# An antibody Fv against the galactitol-specific IIB component

The target is the galactitol-specific IIB component of a bacterial phosphotransferase system (PTS), possibly one domain of it: MKKYTVLVACGAGIATSTVVCERVENLLKDNSINAEVVQCKIAEVASRQEGADLIVSTTILPTTYSIPALSATSYITGIGMEALDQKIIDALNKTFVN

The starting binder is an antibody Fv: VH: QITLKESGPTLVKPTQTLTLTCTVSGFSLTKAIMNWIRQPPGKALEWLGVITPYGKKLYNAAFMSRLTITKDNSKNQVVLTMNNMDPVDTATYYCARIAIGSESDIFDYWGQGTLVTVSS VL: DIQMTQSPSSLSASVGDRVTITCKASQDIYYSLAWYQQKPGKAPKLLIYDASTRYTGVPDRFSGSGYGTDFTFTISSLQPEDIATYFCQQAESDTLTFGQGTKLEIK

Folding the sequences together gives this model.
Amino acid sequence: MKKYTVLVACGAGIATSTVVCERVENLLKDNSINAEVVQCKIAEVASRQEGADLIVSTTILPTTYSIPALSATSYITGIGMEALDQKIIDALNKTFVN
Amino acid sequence: QITLKESGPTLVKPTQTLTLTCTVSGFSLTKAIMNWIRQPPGKALEWLGVITPYGKKLYNAAFMSRLTITKDNSKNQVVLTMNNMDPVDTATYYCARIAIGSESDIFDYWGQGTLVTVSS
Amino acid sequence: DIQMTQSPSSLSASVGDRVTITCKASQDIYYSLAWYQQKPGKAPKLLIYDASTRYTGVPDRFSGSGYGTDFTFTISSLQPEDIATYFCQQAESDTLTFGQGTKLEIK
């Protein structure tokens, strides 16, 4: 069974990005998705993307990457969190082979 | 109206354990990132640690061996426990909230603070 | 830990003066800097975040600028009620740190 890797990229603030990590971890567990959530800095994303399936960023990303990227703004504001939940699930489903 | 208020003992003896309670109103702890910060007399503020809406804790490495932060969402309370107090721990202790909707770890609301003196 | 160093440690200025305070980080913190005002016996109040964004309700005589390691806080026209100590705070690293403060007095 494939283990996904989700990068949670922070532009600022370890506590804010930790909250995003917690939400994503709980979401994936509740949906029985085998995944690891890795918290990293924006500057680290380019080097880490090769081993990852999805980027969830707490801020605006400086470039486009080779894997999907989603904004975590909804988890920070508390508005539209369920829609972001679904986008995350959908993005990982699209990375399935077959 | 958003309020934060620290309560607990103002005098603690060396080696004793300090327990402070931050009681909040005007917002939900299920959505807030809550912090403890202290200010020794005449010195810079020191960040102690944080508890997230989901209950995860991050502590300043300098204090993590003797520091515990817990919360009770239904009572609107965040609790700081600090073991083995020493006179150098004399400070004003604040609870503070990270601004909701901010991408940065910045503190928009603070309690009034409580001075804790550690002496024999 | 990222060390935050403020200059000057104290300063004295007249009502109406332009006041400038600087803050230097020991390593790159990008825009992750906030400024606080603290009056004696009171908790800090947030004035500026993300280096240059004023917090809600903060008068526009308060401003900030900078990127990387060098940051500036400015009061464009000093008012009597601005007597306070001003602190910077970085929010880039795992351990949040504060500058030592700049005590501002009216002469």
């Amino acid at each position: 069974m494939k283990k996904y890797t989700v990068l949670v990229a922070c532009g600022a603030g370890i506590a804010t990005s930790t909250v995003v990590c917690e939400r994503v971890e709980n979401l994936l567990k509740d949906n029985s998705i085998n995944a690891e959530v890795v918290q990293c800095k924006i500057a680290e994303v380019a080097s880490r993307q090769e081993g990852a399936d999805l980027i969830v960023s707490t801020t605006i990303l400086p470039t486009t990457y080779s894997i999907p990227a989603l904004s975590a703004t909804s988890y920070i504001t508390g508005i539209g969190m369920e829609a972001l939940d679904q986008k995350i699930i959908d993005a990982l489903n699209k990375t399935f082979v077959n | 109206q958003i309020t934060l208020k620290e309560s607990g003992p103002t005098l603690v003896k060396p080696t004793q354990t300090l327990t402070l309670t931050c009681t909040v109103s005007g917002f939900s702890l299920t959505k807030a990132i809550m912090n403890w910060i202290r200010q020794p007399p005449g010195k810079a503020l020191e960040w102690l640690g944080v508890i997230t809406p989901y209950g995860k804790k991050l502590y300043n490495a300098a204090f993590m061996s003797r520091l515990t932060i817990t919360k009770d969402n239904s009572k609107n309370q965040v609790v700081l426990t600090m073991n083995n107090m020493d006179p150098v721990d004399t400070a004003t202790y604040y609870c503070a909230r990270i601004a909701i909707g901010s991408e940065s770890d910045i503190f928009d609301y603070w309690g009034q603070g409580t001075l804790v003196t550690v002496s024999s | 830990d990222i060390q935050m160093t403020q200059s000057p440690s104290s300063l004295s200025a007249s009502v109406g003066d332009r006041v400038t305070i600087t803050c230097k980080a020991s390593q790159d913190i990008y825009y992750s800097l906030a400024w606080y005002q603290q009056k004696p016996g009171k908790a800090p109040k947030l004035l500026i975040y993300d280096a240059s964004t004023r917090y809600t309700g903060v008068p526009d005589r308060f401003s900030g600028s900078g990127y990387g390691t060098d940051f500036t806080f400015t009061i464009s026209s000093l008012q009597p009620e601005d007597i306070a100590t001003y602190f910077c705070q970085q929010a880039e690293s795992d351990t949040l740190t504060f500058g030592q403060g700049t005590k501002l007095e009216i002469k």

The site centers on a target loop, Gly11 to Gly13, and the helix that follows it, which presents Ile14, Ala15, Thr16, Thr18, Val19, Glu22 and Arg23. Target Lys41, Thr58, Thr59 and Ile76 lie around the edges. In the starting design, CDR-H1 and CDR-H2 rest along the helix, CDR-H3 meets its first turn, and CDR-L3 reaches the loop and Lys41. Numbering is sequential along each chain and follows no antibody scheme.

None of these antibodies has been made or assayed, so every structure and binding effect here is a prediction. Each mutant is built from, and compared with, the best design so far, called the baseline.

## The helix tip and target Lys41

The first mutant changes heavy-chain aspartate 105 to glutamine and light-chain serine 93 to aspartate, and is predicted to diminish binding sharply. In the baseline, Asp105 hydrogen-bonds to the backbone of target Ile14, Ala15 and Thr16, and to the Thr16 side chain. The first turn of a helix has exposed NH groups, which suit a carboxylate. Glutamine is longer and neutral, a plausible reason why the mutant cannot be placed reliably on the target. Ser93 only grazes target Ile14 and Lys41, though its replacement may contribute.

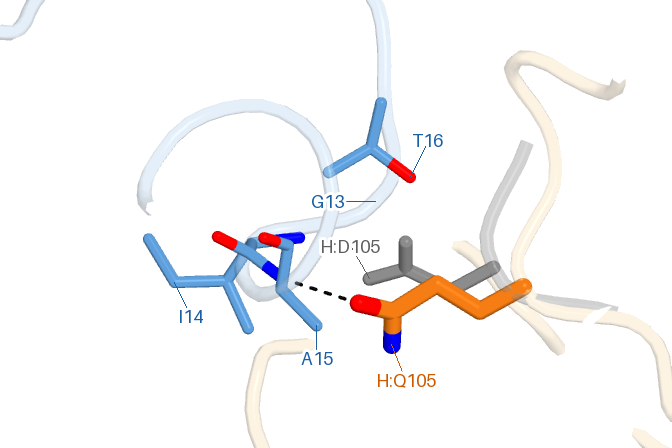
Heavy-chain aspartate 105 to glutamine beside target Gly13 to Thr16, with the old side chain gray, the new one orange and target residues blue. Each close-up shows one of several predicted models, with close polar atoms joined by dashes; some don't hold up in repeat predictions, and the text doesn't count them.

Changing light-chain alanine 91 to aspartate and glutamate 92 to tyrosine is computed to be highly favorable. Asp91 keeps the backbone hydrogen bond to target Gly13 and adds one from its side chain. Tyr92 gives up a salt bridge with target Lys41, but retains the backbone hydrogen bond to it and lies against both Lys41 and Gly11. Heavy-chain Ile33 also gains contact with target Thr16. Either substitution could drive the gain, and both enter the baseline.

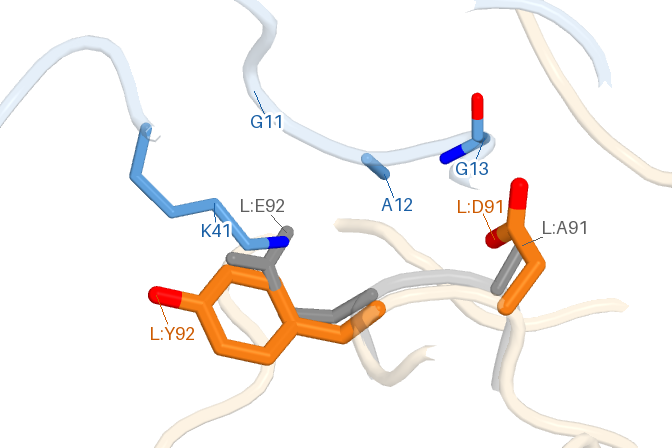
Light-chain alanine 91 to aspartate and glutamate 92 to tyrosine, with target Gly11, Ala12, Gly13 and Lys41.

With heavy-chain glycine 101 to tyrosine and light-chain tyrosine 92 to lysine, the result is computed to be very unfavorable. No dependable complex emerges, so the explanation rests on the old contacts. Lys92 would replace a ring resting on target Lys41 with a like charge, while Tyr101 would add bulk where glycine skims target Ile76 and Thr77.

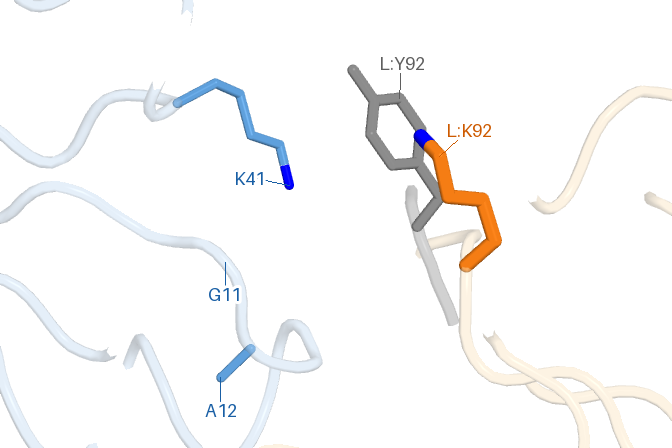
Light-chain tyrosine 92 to lysine near target Gly11, Ala12 and Lys41.

Light-chain serine 93 to glycine, paired with aspartate 94 to serine, is predicted to diminish binding. Position 93 only brushes target Ile14 in either form. Asp94 sits against that isoleucine, whereas the shorter Ser94 hardly reaches it, and heavy-chain Ile33 loses target Thr16. Less coverage of Ile14 or a floppier loop could account for the decline.

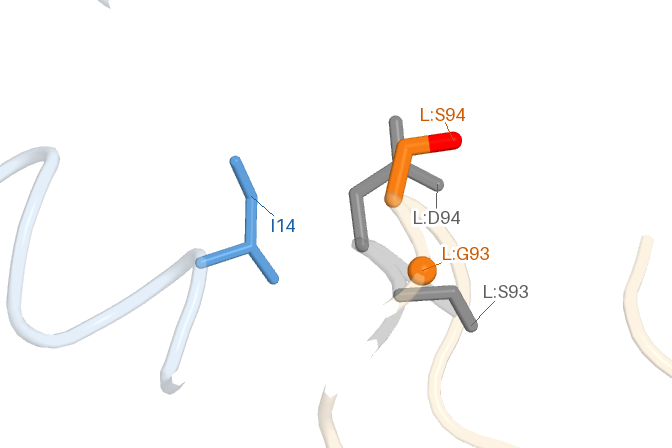
Light-chain serine 93 to glycine and aspartate 94 to serine beside target Ile14.

## The helix face under CDR-H2

The mutant carrying heavy-chain tyrosine 54 to arginine and serine 102 to asparagine is computed to be unfavorable. Tyr54 spans target Val19, Glu22 and Arg23, but Arg54 contacts only Glu22. Position 102 stays marginal, while heavy-chain Ile33 loses target Thr16 and the heavy-chain Lys56 backbone loses a hydrogen bond to Glu22. A broad ring may serve this patch better than a complementary charge.

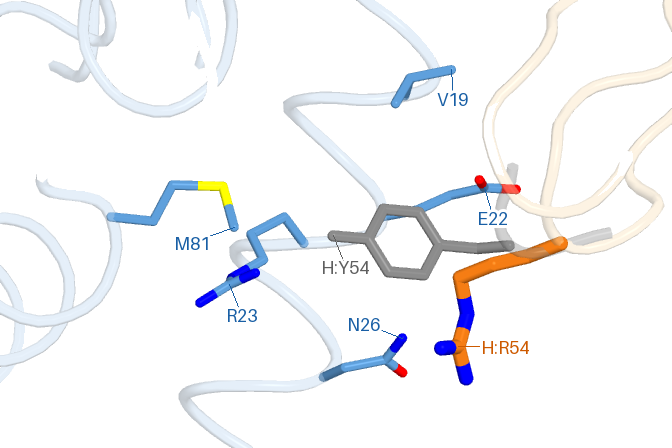
Heavy-chain tyrosine 54 to arginine, with target Val19, Glu22, Arg23, Asn26 and Met81.

Heavy-chain leucine 58 to histidine and light-chain tyrosine 92 to methionine together are predicted to diminish binding greatly. His58 stays against target Thr18 and even adds a hydrogen bond. Met92, however, keeps only the backbone bond to target Lys41, without the ring's packing. Light-chain Asp91 also loses its side-chain bond to target Gly13, and heavy-chain Ile33 and Tyr54 lose target Thr16 and Val19, respectively. The new bond apparently cannot offset this wider loosening.

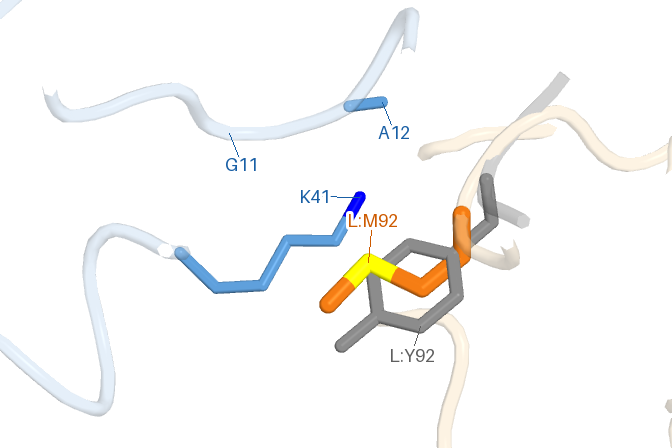
Light-chain tyrosine 92 to methionine near target Gly11, Ala12 and Lys41.

Combining heavy-chain proline 53 to aspartate with leucine 58 to phenylalanine is computed to be strongly unfavorable. The two positions keep their target partners, Val19 and Thr18, but Asp53 brings a negative charge close to target Glu22, making repulsion a likely cost. Heavy-chain Ile33 again loses target Thr16, and heavy-chain Lys56 its backbone bond to Glu22.

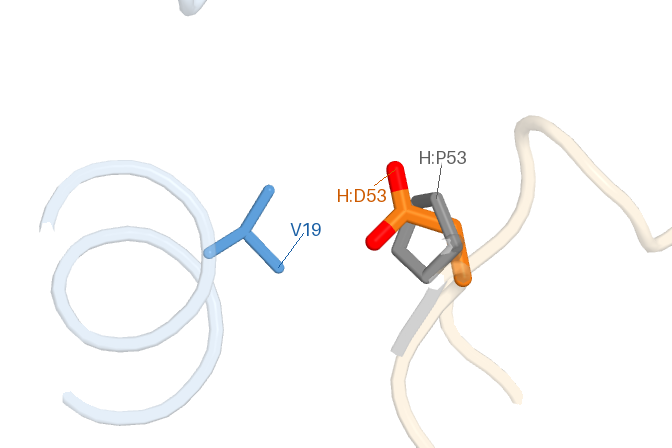
Heavy-chain proline 53 to aspartate beside target Val19.

## Around the Gly11 to Gly13 loop

Heavy-chain isoleucine 100 to glycine, together with light-chain serine 32 to alanine, is predicted to boost binding. Ala32 settles against target Ala12, which serine scarcely meets, a natural pairing of small nonpolar groups. Position 100 has no persistent target contact before or after, but glycine may let CDR-H3 adjust: heavy-chain Glu103 now contacts Ala12 and shifts its hydrogen bond from target Thr59 to Thr58. Both substitutions are carried forward.

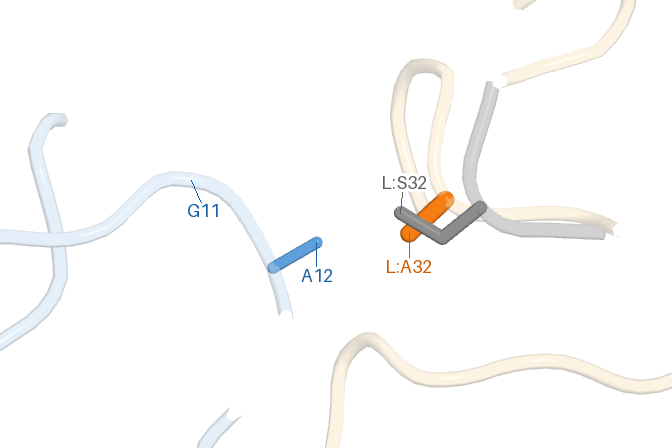
Light-chain serine 32 to alanine, with target Gly11 and Ala12.

The next mutant, heavy-chain glycine 55 to serine plus serine 104 to arginine, is computed to be unfavorable. Ser55 loses glycine's faint contact with target Glu22, while Arg104 gains a hydrogen bond to the target Gly11 backbone. Elsewhere, heavy-chain Leu58 gains target Ile14 and heavy-chain Tyr54 loses target Val19. Heavy-chain Glu103 acquires a backbone bond to target Gly13 but leaves Thr58 and Thr59, which may be a poor trade.

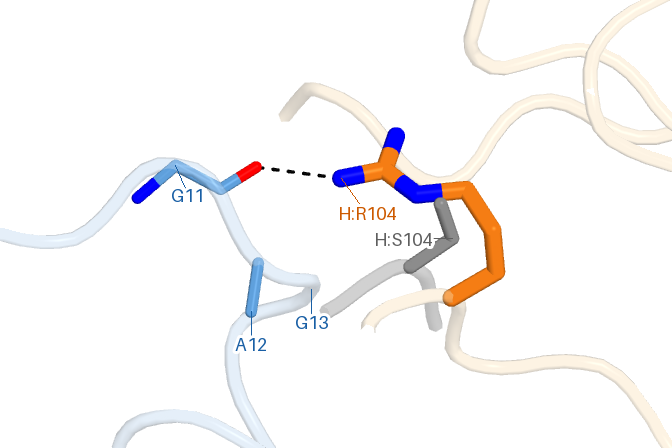
Heavy-chain serine 104 to arginine near target Gly11, Ala12 and Gly13.

Changing heavy-chain proline 53 to leucine and light-chain tyrosine 92 to glutamate is predicted to diminish binding. Leu53 still meets target Val19. Glu92 retains the backbone bond to target Lys41, but has neither tyrosine's packing nor the starting design's salt bridge. Heavy-chain Ile33 and Glu103 lose target Ala15 and Ala12, respectively. The result fits a preference for a ring at 92 without isolating it.

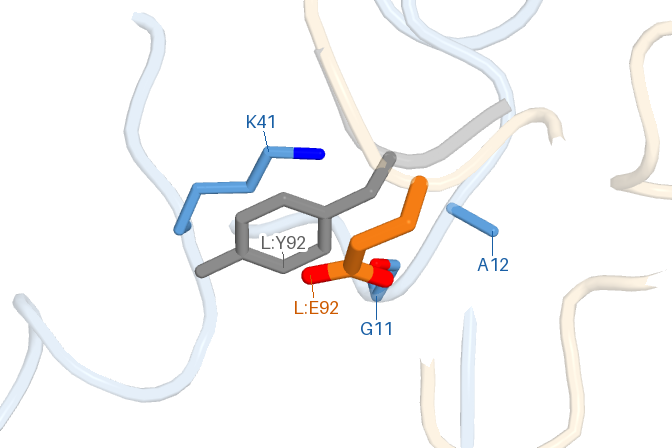
Light-chain tyrosine 92 to glutamate near target Gly11, Ala12 and Lys41.

## Target Thr18 and the CDR-L1 edge

Heavy-chain leucine 58 to phenylalanine with light-chain tyrosine 31 to phenylalanine is computed to be roughly neutral. Phe58 keeps target Thr18, while Phe31 lets go of target Gly11. Heavy-chain Gly101 gains a backbone bond to target Ile76, as some heavy-chain packing on target Ala12, Ala15 and Val19 disappears. The baseline stays. Since Phe58 appears tolerable here, Asp53 is the likelier culprit in their earlier pairing.

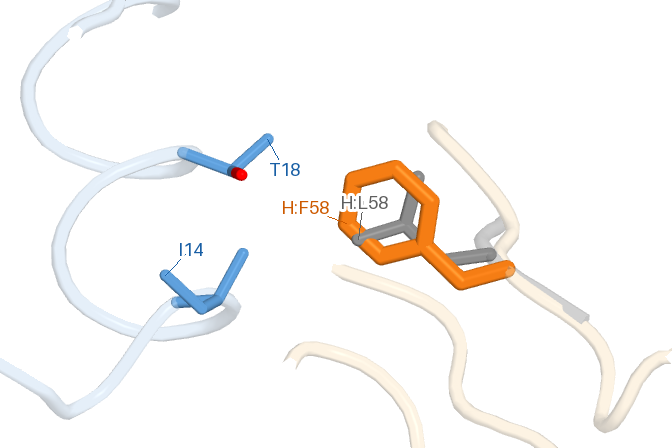
Heavy-chain leucine 58 to phenylalanine beside target Ile14 and Thr18.

A mutant with heavy-chain leucine 58 to threonine and light-chain alanine 32 to leucine is predicted to diminish binding substantially. The shorter threonine no longer holds target Thr18, and heavy-chain Tyr54 loses target Val19. Leu32 still contacts target Ala12. Its bulk might be awkward there, but the contacts alone do not explain so large a drop.

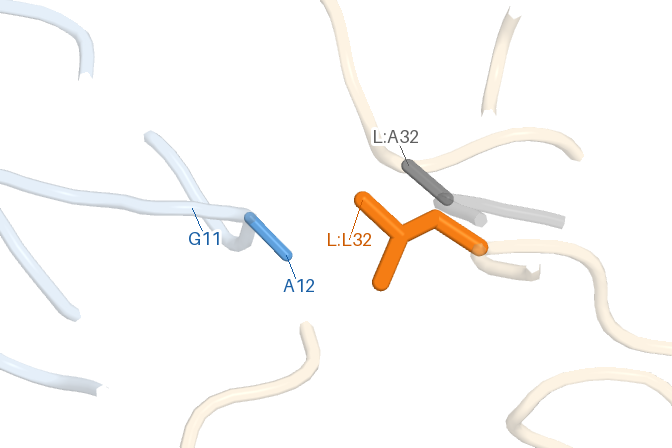
Light-chain alanine 32 to leucine, with target Gly11 and Ala12.

Pairing heavy-chain lysine 56 to glutamate with light-chain tyrosine 31 to serine is computed to be highly unfavorable. Lys56 lies against target Thr18 and Glu22, so reversing its charge plausibly repels that glutamate. The antibody docks differently, with Glu56 against target Gln39, Cys40 and Lys41 and hydrogen-bonded to Gln39. Ser31 lacks the tyrosine's contact with target Gly11.

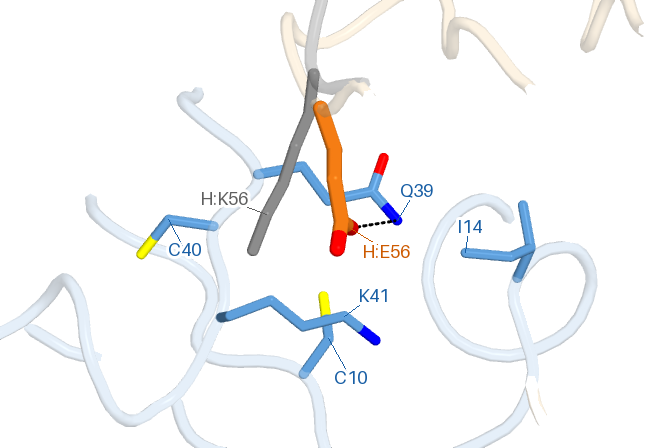
Heavy-chain lysine 56 to glutamate, with the old binder laid onto the new pose near target Gln39, Cys40 and Lys41.

## CDR-H3 and CDR-H2 along the helix

Heavy-chain isoleucine 98 to valine and glycine 101 to isoleucine are predicted to boost binding. Both positions remain peripheral, with Val98 brushing target Thr16 and Ile101 brushing target Ile76. Heavy-chain Glu103 gains a backbone hydrogen bond to Thr16, while light-chain Asp94 loses target Ile14. The direct contacts do not explain the gain, which may reflect loop shape. This mutant becomes the baseline.

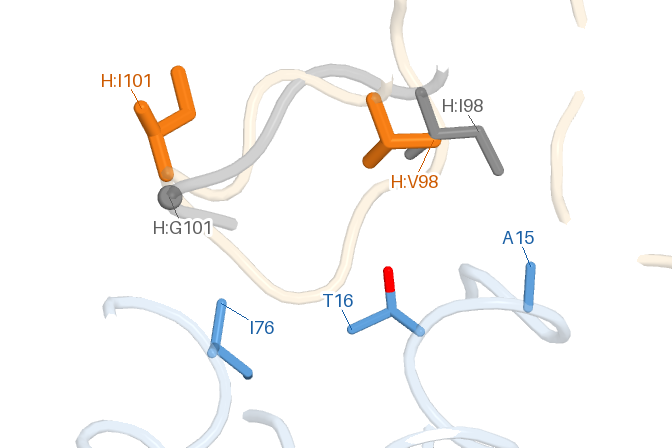
Heavy-chain isoleucine 98 to valine and glycine 101 to isoleucine, with target Ala15, Thr16 and Ile76.

Heavy-chain valine 50 to threonine plus light-chain serine 93 to glycine leaves predicted binding about the same, and neither is kept. Thr50 eases away from target Ala15, but heavy-chain Leu58 picks up that contact, perhaps compensating. Gly93 grazes target Ile14 as serine does, and its apparent tolerance hints that Ser94 matters more in the earlier mutant containing both.

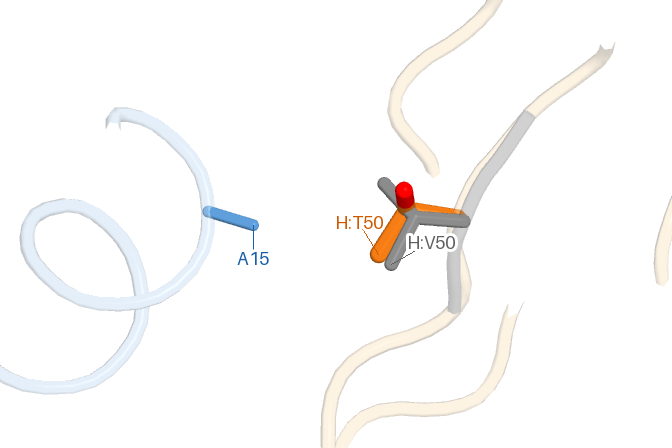
Heavy-chain valine 50 to threonine beside target Ala15.

Changing heavy-chain serine 102 to arginine and aspartate 105 to glycine is computed to be severely unfavorable. The antibody has no reliable placement on the target. Glycine cannot supply the carboxylate that caps the target helix, which echoes the glutamine mutant. Arg102 may also intrude where serine only skims target Thr16 and Ile76.

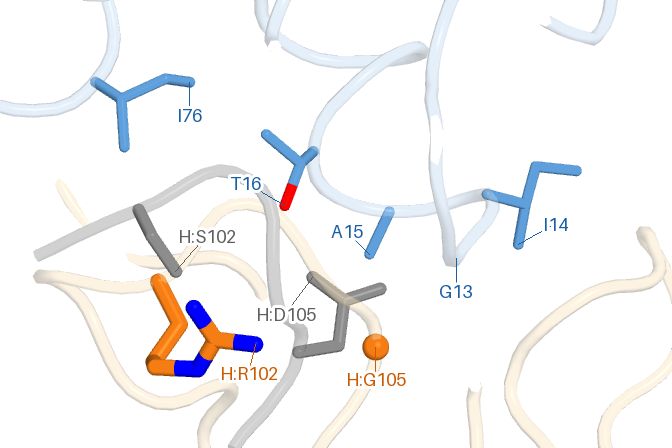
Heavy-chain serine 102 to arginine and aspartate 105 to glycine, with target Gly13 to Thr16 and Ile76.

Heavy-chain proline 53 to tyrosine, combined with tyrosine 54 to glycine, is predicted to diminish binding. Tyr53 maintains contact with target Val19, but Gly54 gives up the ring's spread across target Val19, Glu22 and Arg23, leaving a faint touch on Glu22. A tyrosine one position earlier does not seem to replace it.

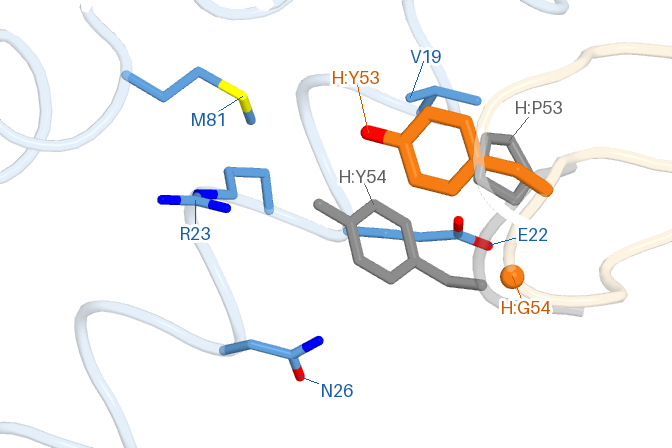
Heavy-chain proline 53 to tyrosine and tyrosine 54 to glycine near target Val19, Glu22, Arg23, Asn26 and Met81.

## The whole interface

The best design overall carries light-chain Ala32, Asp91 and Tyr92 with heavy-chain Val98, Gly100 and Ile101. Together these substitutions are predicted to boost binding greatly over the start, and the interface is modelled with confidence.

Its sequence is: VH: QITLKESGPTLVKPTQTLTLTCTVSGFSLTKAIMNWIRQPPGKALEWLGVITPYGKKLYNAAFMSRLTITKDNSKNQVVLTMNNMDPVDTATYYCARVAGISESDIFDYWGQGTLVTVSS VL: DIQMTQSPSSLSASVGDRVTITCKASQDIYYALAWYQQKPGKAPKLLIYDASTRYTGVPDRFSGSGYGTDFTFTISSLQPEDIATYFCQQDYSDTLTFGQGTKLEIK

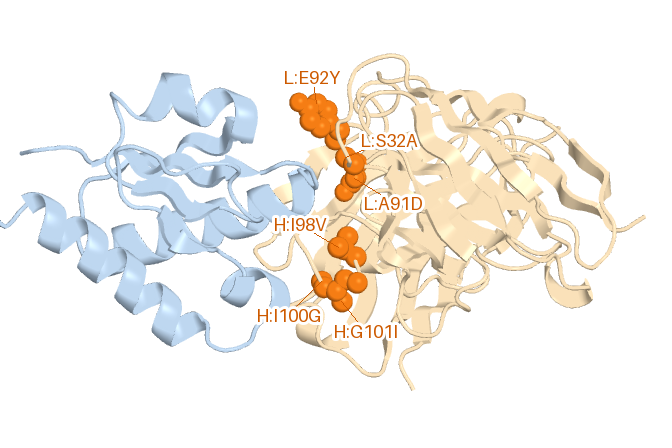
The final complex, with the target pale blue, the binder pale orange and side chains that differ from the start as orange spheres.

The predictions favor a binder that meets the target's loop and helix tip with short or medium-length acidic side chains. Heavy-chain Asp105 caps target Ile14 to Thr16, heavy-chain Glu103 bonds to the backbone of target Gly11 and Ala12, and light-chain Asp91 bonds to that of target Gly13.

Around this polar center, they favor close packing. In the light chain, that means Tyr92 against target Lys41 and a small Ala32 near target Ala12. In the heavy chain, it means nonpolar Ile33 and Pro53 over target Val19, the Tyr54 ring across the helix, Thr52 and Lys56 beside target Glu22, and a sizable hydrophobic residue at 58. CDR-H3 positions with little direct contact may help by shaping the loop.

Because the substitutions come in pairs, these individual preferences remain inferences. The predictions argue against removing heavy-chain Asp105, replacing the tyrosines at heavy-chain 54 or light-chain 92, and putting acids at heavy-chain 53 or 56 near target Glu22. They also give no reward for an added hydrogen bond that comes with the loss of established packing.